Client: How does this starting antibody Fv sit on its target, a bacterial YCII-related domain-containing protein?

Target: MFILLLTYTAELAEIEPLMPAHMAWVEAHYHDGTFLISGRLVPRTGGVILARAASRDAVETLVAADPFTEAGVARYDVLEFMPSRTATGFENLLN

Starting design: VH: QVQLVQSGAEVKKPGASVKVSCKAFGYTFTDYYIHWVRQAPGQGLEWVGWIYPENGETNYAQKFQGRVTMTRDTSISTAYMELSRLRSDDTAVYYCAREDDYKDAIDIWGQGTMVTVSS VL: DIQMTQSPSSVSASVGDRVTIACRASESIYEALNWYQQRPGKAPQLLIYAASNLQSGVPSRFSGSGSGTDFTLTINSLQPEDFATYYCQQSFLFTHTFGGGTKLEIK

Predicted structure:
């Protein structure tokens, strides 16, 4: 399981035109089951994505295809962890 | 109780500037985005921009770029909007408003400040 | 920029009626759509956030629905205090956009 921490490296005015393409990339990976939850940071310095992937290399390939990464306006920090516990109703996250 | 209290009505001539204040009460001022929204007489709501009081970051609608400046003073929990090079179509009520980031929505509005620009 | 189109621009109705107000975005905003009520001479107030979530303190006769580009505010059994102007607003982008408003008038 991975935490993908997105940090903006450009002004919000440069990020905003890319938001539709970024969100299409996000939606594609919700649809294929890779992304589980995501959100905008407070303050608006970036975002966070919880992802299930086979390897760190798979995640690195995935984040490189983000329109924000391709445009050079943001970067990702990738944290890997082993899930061990969940709240009731979220047990499928352990698989 | 949570509220935003704005400065009083202003009358300005074309070409002047106006600075509206917005004082926050009842919450941690630095934790919430402050929006500015205006409404010309008989017209709809128009978003001007936002400021994040903790770090002073701003984002302005393109229509106002170069004419608007949003600032804050965290020691007195007060946000400011300054609009320069005023013209008659800047006549409006200007609201400050707090955003709840968990909702991505404006949940608290100031009472509004009427700014009249007339020759 | 995302354009927000409200319809109708005004509607006349009676106390007890059911009213629906439409909002259309020029491109998908997913569920990032809020509704506000503004009574004459007053500041706006939040009614609905994230398309369908009722703000605390708002009566249950108000509801929101939709996703993507097409959204609806519904008011069941209008009350005298519901005669106001209603605005939708997208929160998908960092620069926000309001719809043109729908004025709800007493018949």
């Amino acid at each position: 399981m991975f935490i993908l921490l997105l940090t903006y490296t450009a002004e919000l005015a440069e990020i905003e035109p890319l938001m539709p393409a970024h969100m299409a990339w996000v939606e594609a990976h919700y649809h294929d089951g890779t992304f589980l939850i995501s959100g905008r940071l407070v303050p608006r310095t970036g975002g966070v994505i919880l992802a299930r992937a086979a390897s760190r290399d798979a995640v690195e390939t995935l984040v490189a295809a983000d329109p924000f990464t391709e445009a050079g306006v943001a970067r990702y920090d990738v944290l890997e962890f082993m899930p061990s516990r969940t709240a009731t109703g979220f047990e499928n996250l352990l698989n | 109780q949570v509220q935003l209290v704005q400065s009083g009505a202003e009358v300005k001539k074309p070409g002047a500037s106006v600075k509206v204040s917005c004082k926050a009460f009842g919450y941690t001022f630095t934790d919430y985005y402050i929006h500015w929204v205006r409404q010309a007489p008989g017209q709809g709501l128009e978003w001007v921009g936002w400021i994040y009081p903790e770090n002073g970051e701003t984002n302005y609608a393109q229509k106002f770029q170069g004419r608007v400046t949003m600032t804050r003073d965290t020691s007195i929990s007060t946000a400011y909007m300054e609009l320069s090079r005023l013209r008659s179509d800047d006549t409006a009520v200007y609201y400050c408003a707090r955003e709840d980031d968990y909702k991505d929505a404006i949940d608290i509005w100031g009472q509004g400040t009427m700014v009249t620009v007339s020759s | 920029d995302i354009q927000m189109t409200q319809s109708p621009s005004s509607v006349s109705a009676s106390v007890g009626d059911r009213v629906t107000i439409a909002c259309r975005a020029s491109e998908s905003i997913y569920e990032a759509l809020n509704w506000y009520q503004q009574r004459p001479g007053k500041a706006p107030q939040l009614l609905i956030y994230a398309a369908s979530n009722l703000q605390s303190g708002v009566p249950s006769r108000f509801s929101g629905s939709g996703s993507g580009t097409d959204f609806t505010l519904t008011i069941n059994s209008l009350q005298p205090e519901d005669f106001a102007t209603y605005y939708c607003q997208q929160s998908f982008l960092f620069t926000h956009t309001f719809g043109g408003g729908t004025k709800l008038e007493i018949k």

Consultant: All effects on binding here are estimated from computed structures, and neither has been checked by experiment. Numbering is sequential along each chain, and binder residues are marked heavy or light.

Light F92, L93 and F94 in CDR-L3 lie against a helical stretch of the target from L12 to M23, while light T95 hydrogen-bonds to target E16. Light Y30 rests on target M23 and E27. Heavy W50 touches target L12, and heavy Y33 and Y52 meet the target loop carrying P43 and R44. Heavy E99 and D101 form salt bridges with target R44, and heavy D104 with target R40.

Client: Does the binder attach better after heavy E99W?

Consultant: No, it is predicted to attach about as before. This CDR-H3 position loses its salt bridge to target R44, which tryptophan only grazes. Light H96 gains a hydrogen bond to that arginine, which may compensate. The start remains the running best.

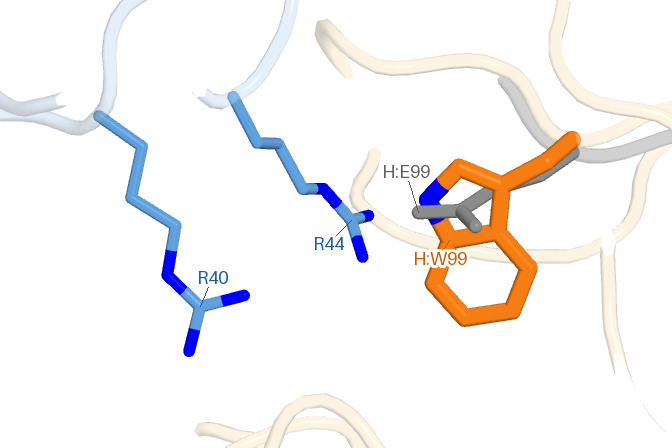
Heavy E99W beside target R40 and R44, with the old side chain gray, the new one orange and target residues blue. In every panel, a dashed line is a polar contact in that particular model; a bond that most other predictions lack is treated as absent in the text.

Client: Would you expect light F94N to destabilise the complex?

Consultant: Yes, it is predicted to be greatly destabilised. Phenylalanine nestles among target Y8, L12, I15, E16, M19 and R44, and its backbone hydrogen-bonds to that glutamate. This candidate has no reliable modelled placement, probably because small, polar asparagine cannot fill such a largely hydrophobic pocket.

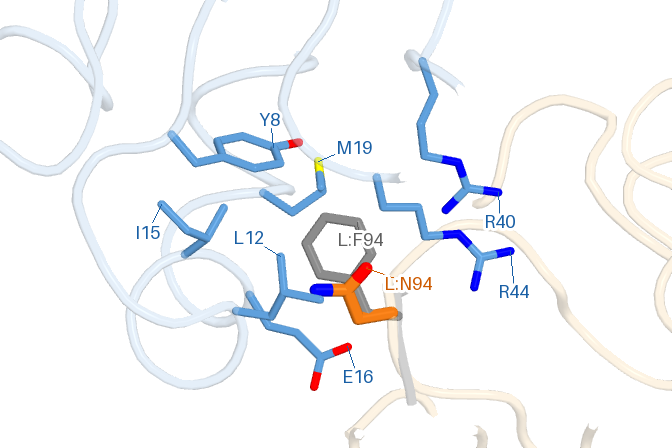
Light F94N, laid onto the earlier pose, with target Y8, L12, I15, E16, M19, R40 and R44.

Client: What happens to binding with light Y30K?

Consultant: Predicted binding gets much weaker. The CDR-L1 tyrosine lies across target M23 and E27. Lysine might seem a partner for the glutamate, but no convincing arrangement emerges, suggesting that the ring's broad surface matters more than complementary charge.

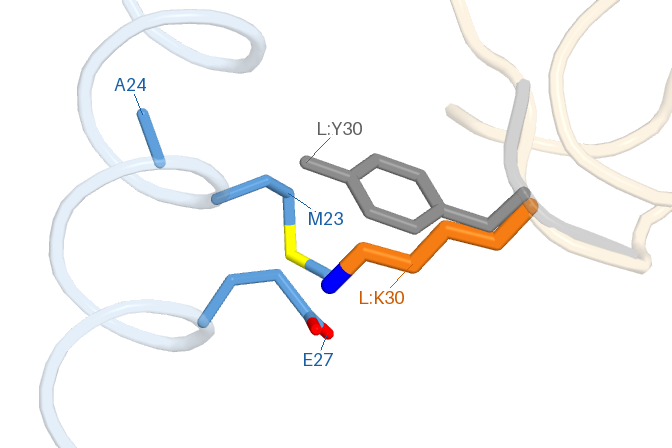
Light Y30K, laid onto the earlier pose, with target M23, A24 and E27.

Client: Is light F94Y deleterious to binding?

Consultant: Yes, severely so in the prediction. Only a hydroxyl is added, yet the binder's position becomes uncertain. The pocket around target L12, I15 and M19 may lack the room or a hydrogen-bond partner for it. Like asparagine, tyrosine brings polarity where a nonpolar ring seems preferred.

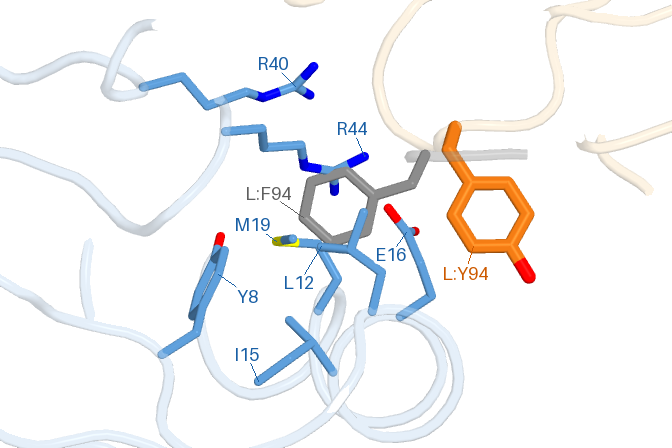
Light F94Y among target Y8, L12, I15, E16, M19, R40 and R44.

Client: Does heavy Y52E make the binder attach better?

Consultant: No, it is expected to attach far less well. The CDR-H2 tyrosine rests against target P43, a common aromatic–proline pairing. Charged glutamate probably cannot replace that flat surface, though its own contacts are too uncertain to describe.

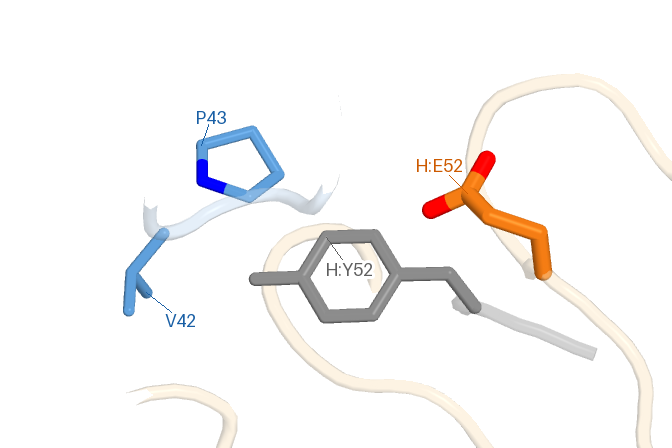
Heavy Y52E beside target V42 and P43.

Client: Would heavy Y33F destabilise the complex?

Consultant: Yes, the modelled complex is less stable. Phenylalanine at this CDR-H1 position still touches target R44 but lacks the hydrogen bond to its backbone. The interface also shifts: heavy Y52 leaves target P43, and light F94 leaves target Y8. New contacts from heavy F33 to target L12, and heavy E57 to target E11 and L12, apparently fall short of compensating.

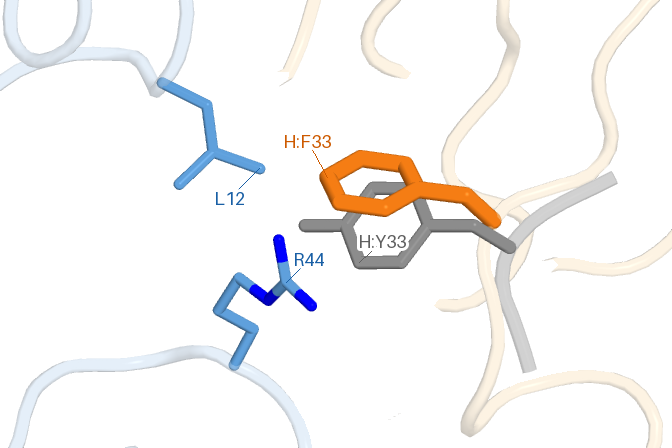
Heavy Y33F with target L12 and R44, the old binder laid onto the new pose.

Client: What happens if we go with light L93Q?

Consultant: Computed binding gets far weaker. Leucine sits against target E16 and M19, whereas the glutamine candidate cannot be placed with confidence. A polar amide is presumably a poor neighbour for the methionine. The start is still the running best.

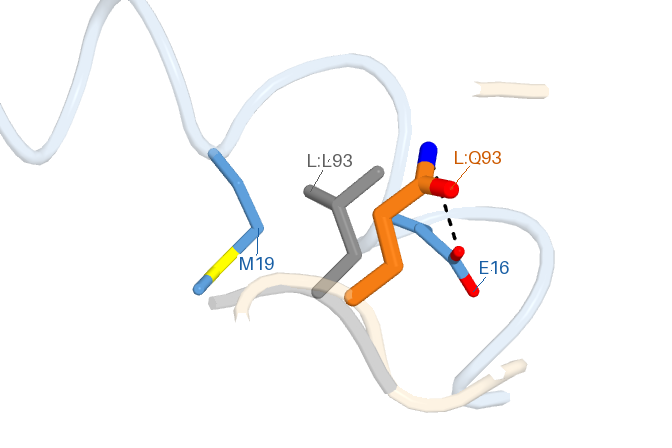
Light L93Q beside target E16 and M19.

Client: Is heavy D101K deleterious?

Consultant: No, it is predicted to be advantageous. Aspartate touches target V42 and pairs with target R44, while lysine only brushes the valine. Light D1 also moves away from the like-charged target E16 in this model. These contacts don't readily explain the gain, although lysine might ease charge crowding in the acidic CDR-H3. This candidate becomes the running best.

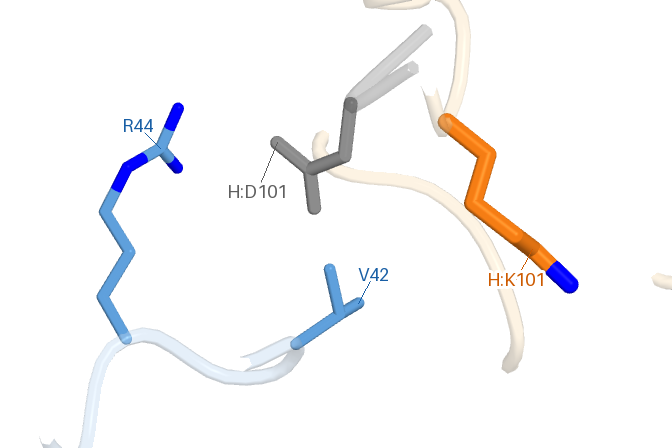
Heavy D101K beside target V42 and R44.

Client: Does the binder attach better after adding light S91T?

Consultant: Yes, it is predicted to attach better. Serine scarcely reaches target R40, while threonine makes a backbone hydrogen bond with it. The branched side chain may steady CDR-L3 in a suitable shape. The edit is carried forward with heavy D101K.

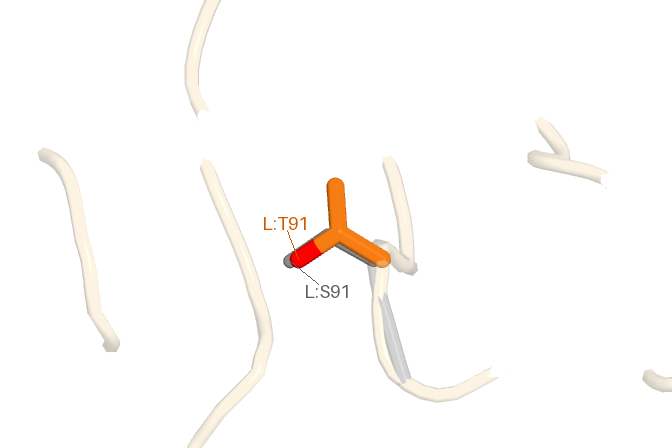
Light S91T, with no target residue close enough to be drawn.

Client: Would you expect light A32Y to destabilise the complex?

Consultant: No, it is expected to be stabilised. Alanine at this CDR-L1 position makes no lasting contact, but tyrosine reaches target M23 and R40. Its ring plausibly fills unused space between them, outweighing the lost packing of light T95 against target E16. This edit joins the running best.

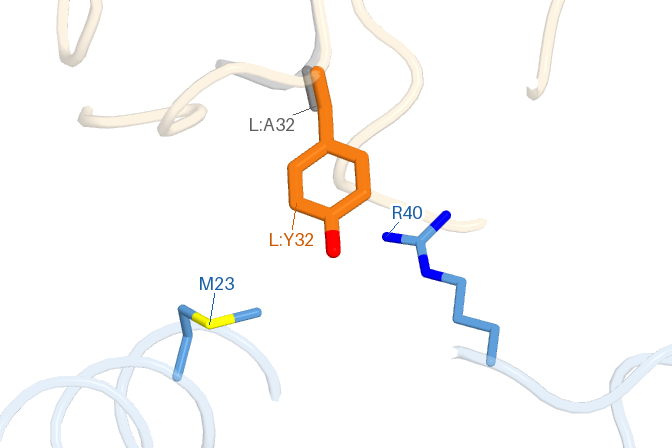
Light A32Y beside target M23 and R40.

Client: What happens to binding with heavy Y33D?

Consultant: It gets much weaker in the prediction. In the running best, tyrosine lies against target P43 and R44 and hydrogen-bonds to the arginine's backbone. Aspartate keeps none of this and is probably too short, however suitable its charge looks.

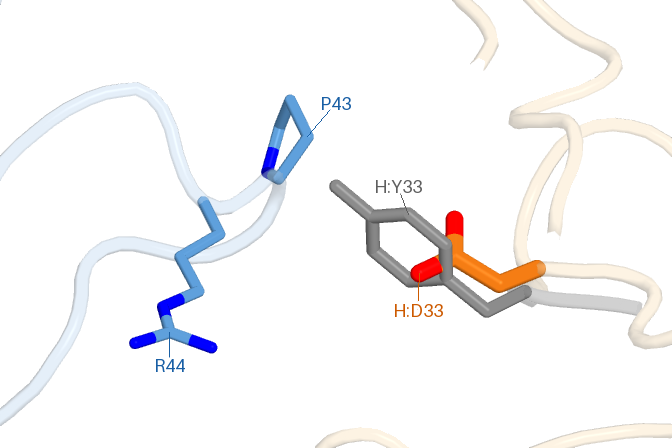
Heavy Y33D beside target P43 and R44.

Client: Is heavy E99Y deleterious to binding?

Consultant: Yes, it is predicted to be deleterious. Tyrosine loses the salt bridge to target R44 and finds no stable contact. That arginine also loses its packing with heavy Y33 and its bridge to heavy D104, instead forming backbone hydrogen bonds with light F92 and L93. Since tryptophan is tolerated here in the starting design, the cost may come from this wider rearrangement.

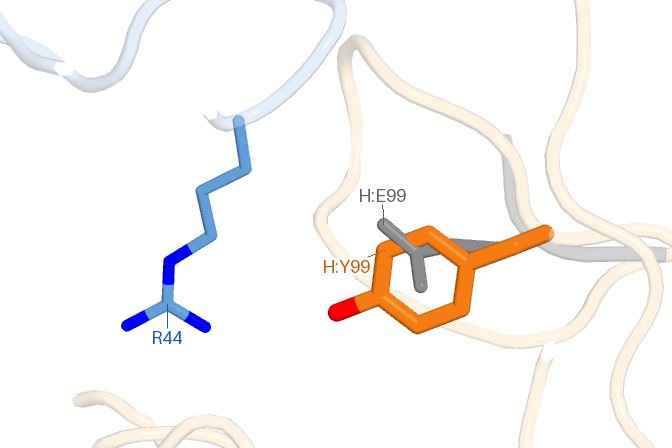
Heavy E99Y beside target R44.

Client: Does heavy E57I make the binder attach better?

Consultant: No, modelled attachment is about as before. The edit removes a CDR-H2 negative charge near target E11, but isoleucine engages nothing consistently. The repulsion is probably mild, and the running best stands.

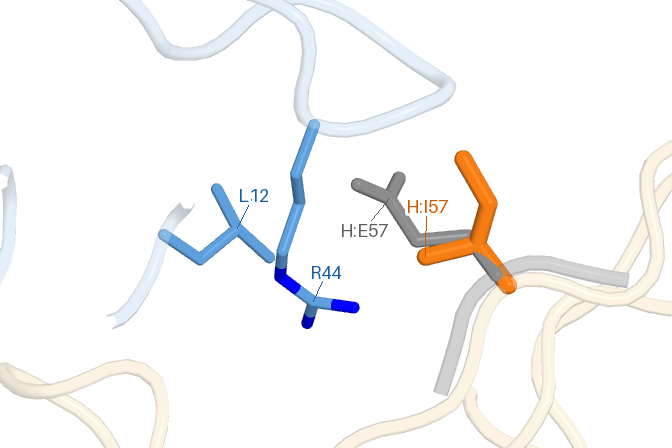
Heavy E57I with target L12 and R44.

Client: Would heavy Y33W destabilise the complex?

Consultant: Yes, predicted stability falls. Tryptophan still covers target P43 and R44 but loses the hydrogen bond to the arginine's backbone. Phenylalanine and aspartate lose it too, which suggests that this position needs both tyrosine's ring and its hydroxyl.

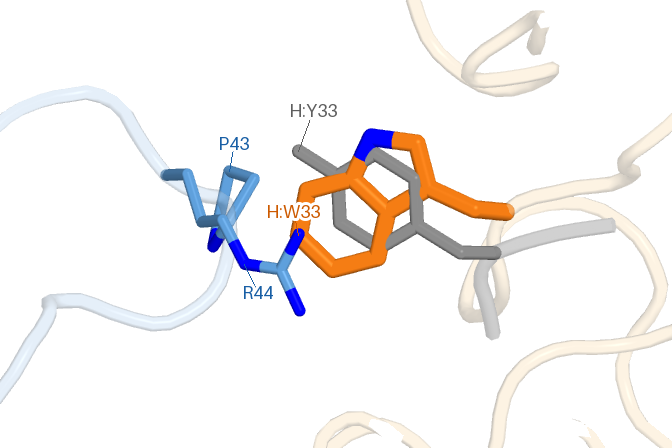
Heavy Y33W beside target P43 and R44.

Client: What happens if we go with heavy N59K?

Consultant: Predicted binding is roughly unchanged. The CDR-H2 asparagine has no persistent contact, whereas lysine forms a salt bridge with target E16, and light D1 no longer sits near that glutamate. The cost of shedding water may offset the attraction. The edit is not kept.

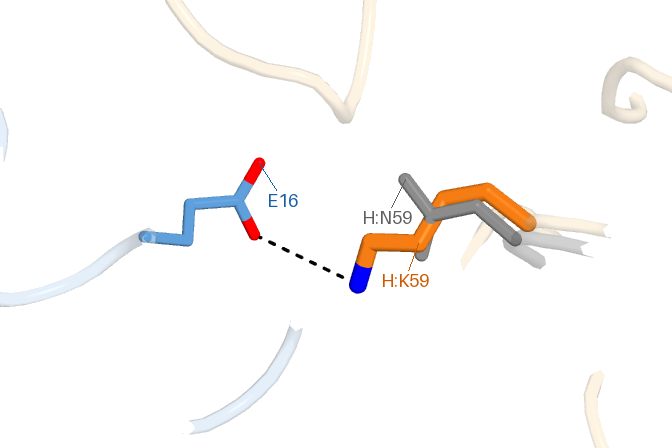
Heavy N59K beside target E16.

Client: Is light E27D deleterious?

Consultant: No, it is computed to be neutral. The CDR-L1 glutamate only skims target P20, so the shorter aspartate probably gives up little by falling out of reach. Heavy Y52 gains contact with target V42, but the running best is unchanged.

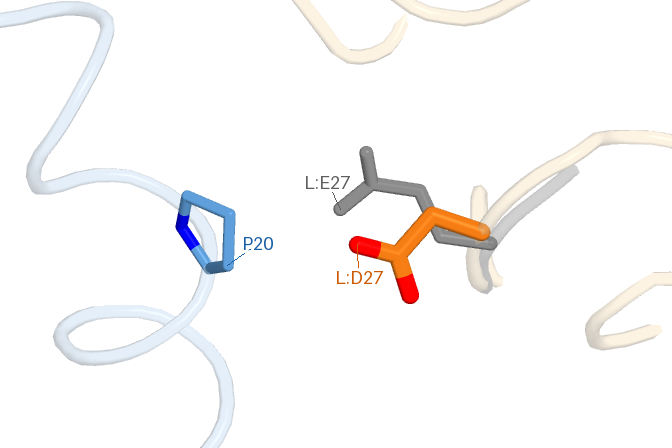
Light E27D beside target P20.

Client: Does the binder attach better after heavy D104E?

Consultant: No, it is expected to attach about as before. Either acid bridges target R40 and R44 from CDR-H3, so the extra length seems immaterial while the charge remains. Aspartate stays.

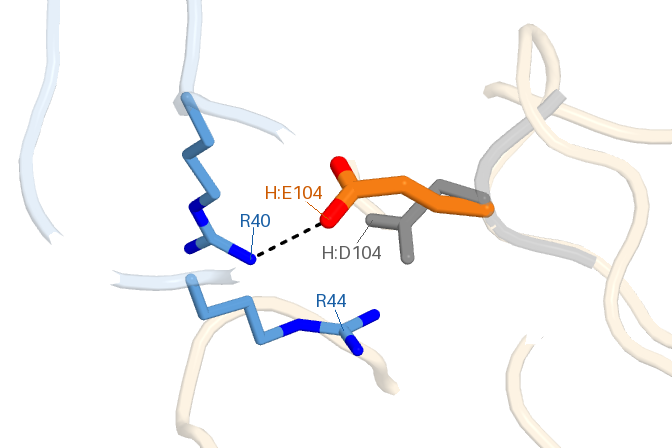
Heavy D104E beside target R40 and R44.

Client: Which design is best overall?

Consultant: The one combining heavy D101K, light S91T and light A32Y. It is predicted to bind far better than the start, with a confidently modelled interface.

Its sequence: VH: QVQLVQSGAEVKKPGASVKVSCKAFGYTFTDYYIHWVRQAPGQGLEWVGWIYPENGETNYAQKFQGRVTMTRDTSISTAYMELSRLRSDDTAVYYCAREDKYKDAIDIWGQGTMVTVSS VL: DIQMTQSPSSVSASVGDRVTIACRASESIYEYLNWYQQRPGKAPQLLIYAASNLQSGVPSRFSGSGSGTDFTLTINSLQPEDFATYYCQQTFLFTHTFGGGTKLEIK

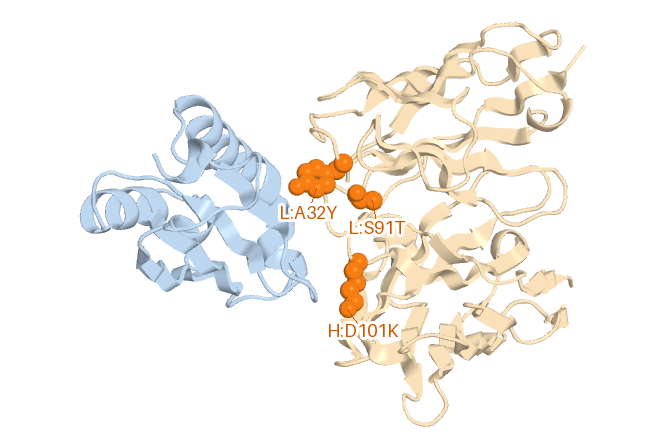
The whole final complex, target pale blue and binder pale orange, with side chains that differ from the start as orange spheres.

Client: What does this target want from a binder?

Consultant: On the target's helical face, the predictions favor aromatic and nonpolar side chains: light F94 in the pocket, light L93 and F92 against target M19, and light Y30 and Y32 around target M23. Light T91 and T95 add hydrogen bonds to target R40 and E16, respectively.

Around the target's loop, they favor heavy Y52 on P43, heavy Y33 bonded to the backbone of R44, and acids at heavy 99 and 104 facing the arginines, though lysine beats aspartate at heavy 101.

They argue against added polarity at light 93 or 94, charged replacements for light Y30 or heavy Y52, tyrosine at heavy 99, and giving up heavy Y33. Adjusting charge at heavy 57 or 59 brings little predicted benefit.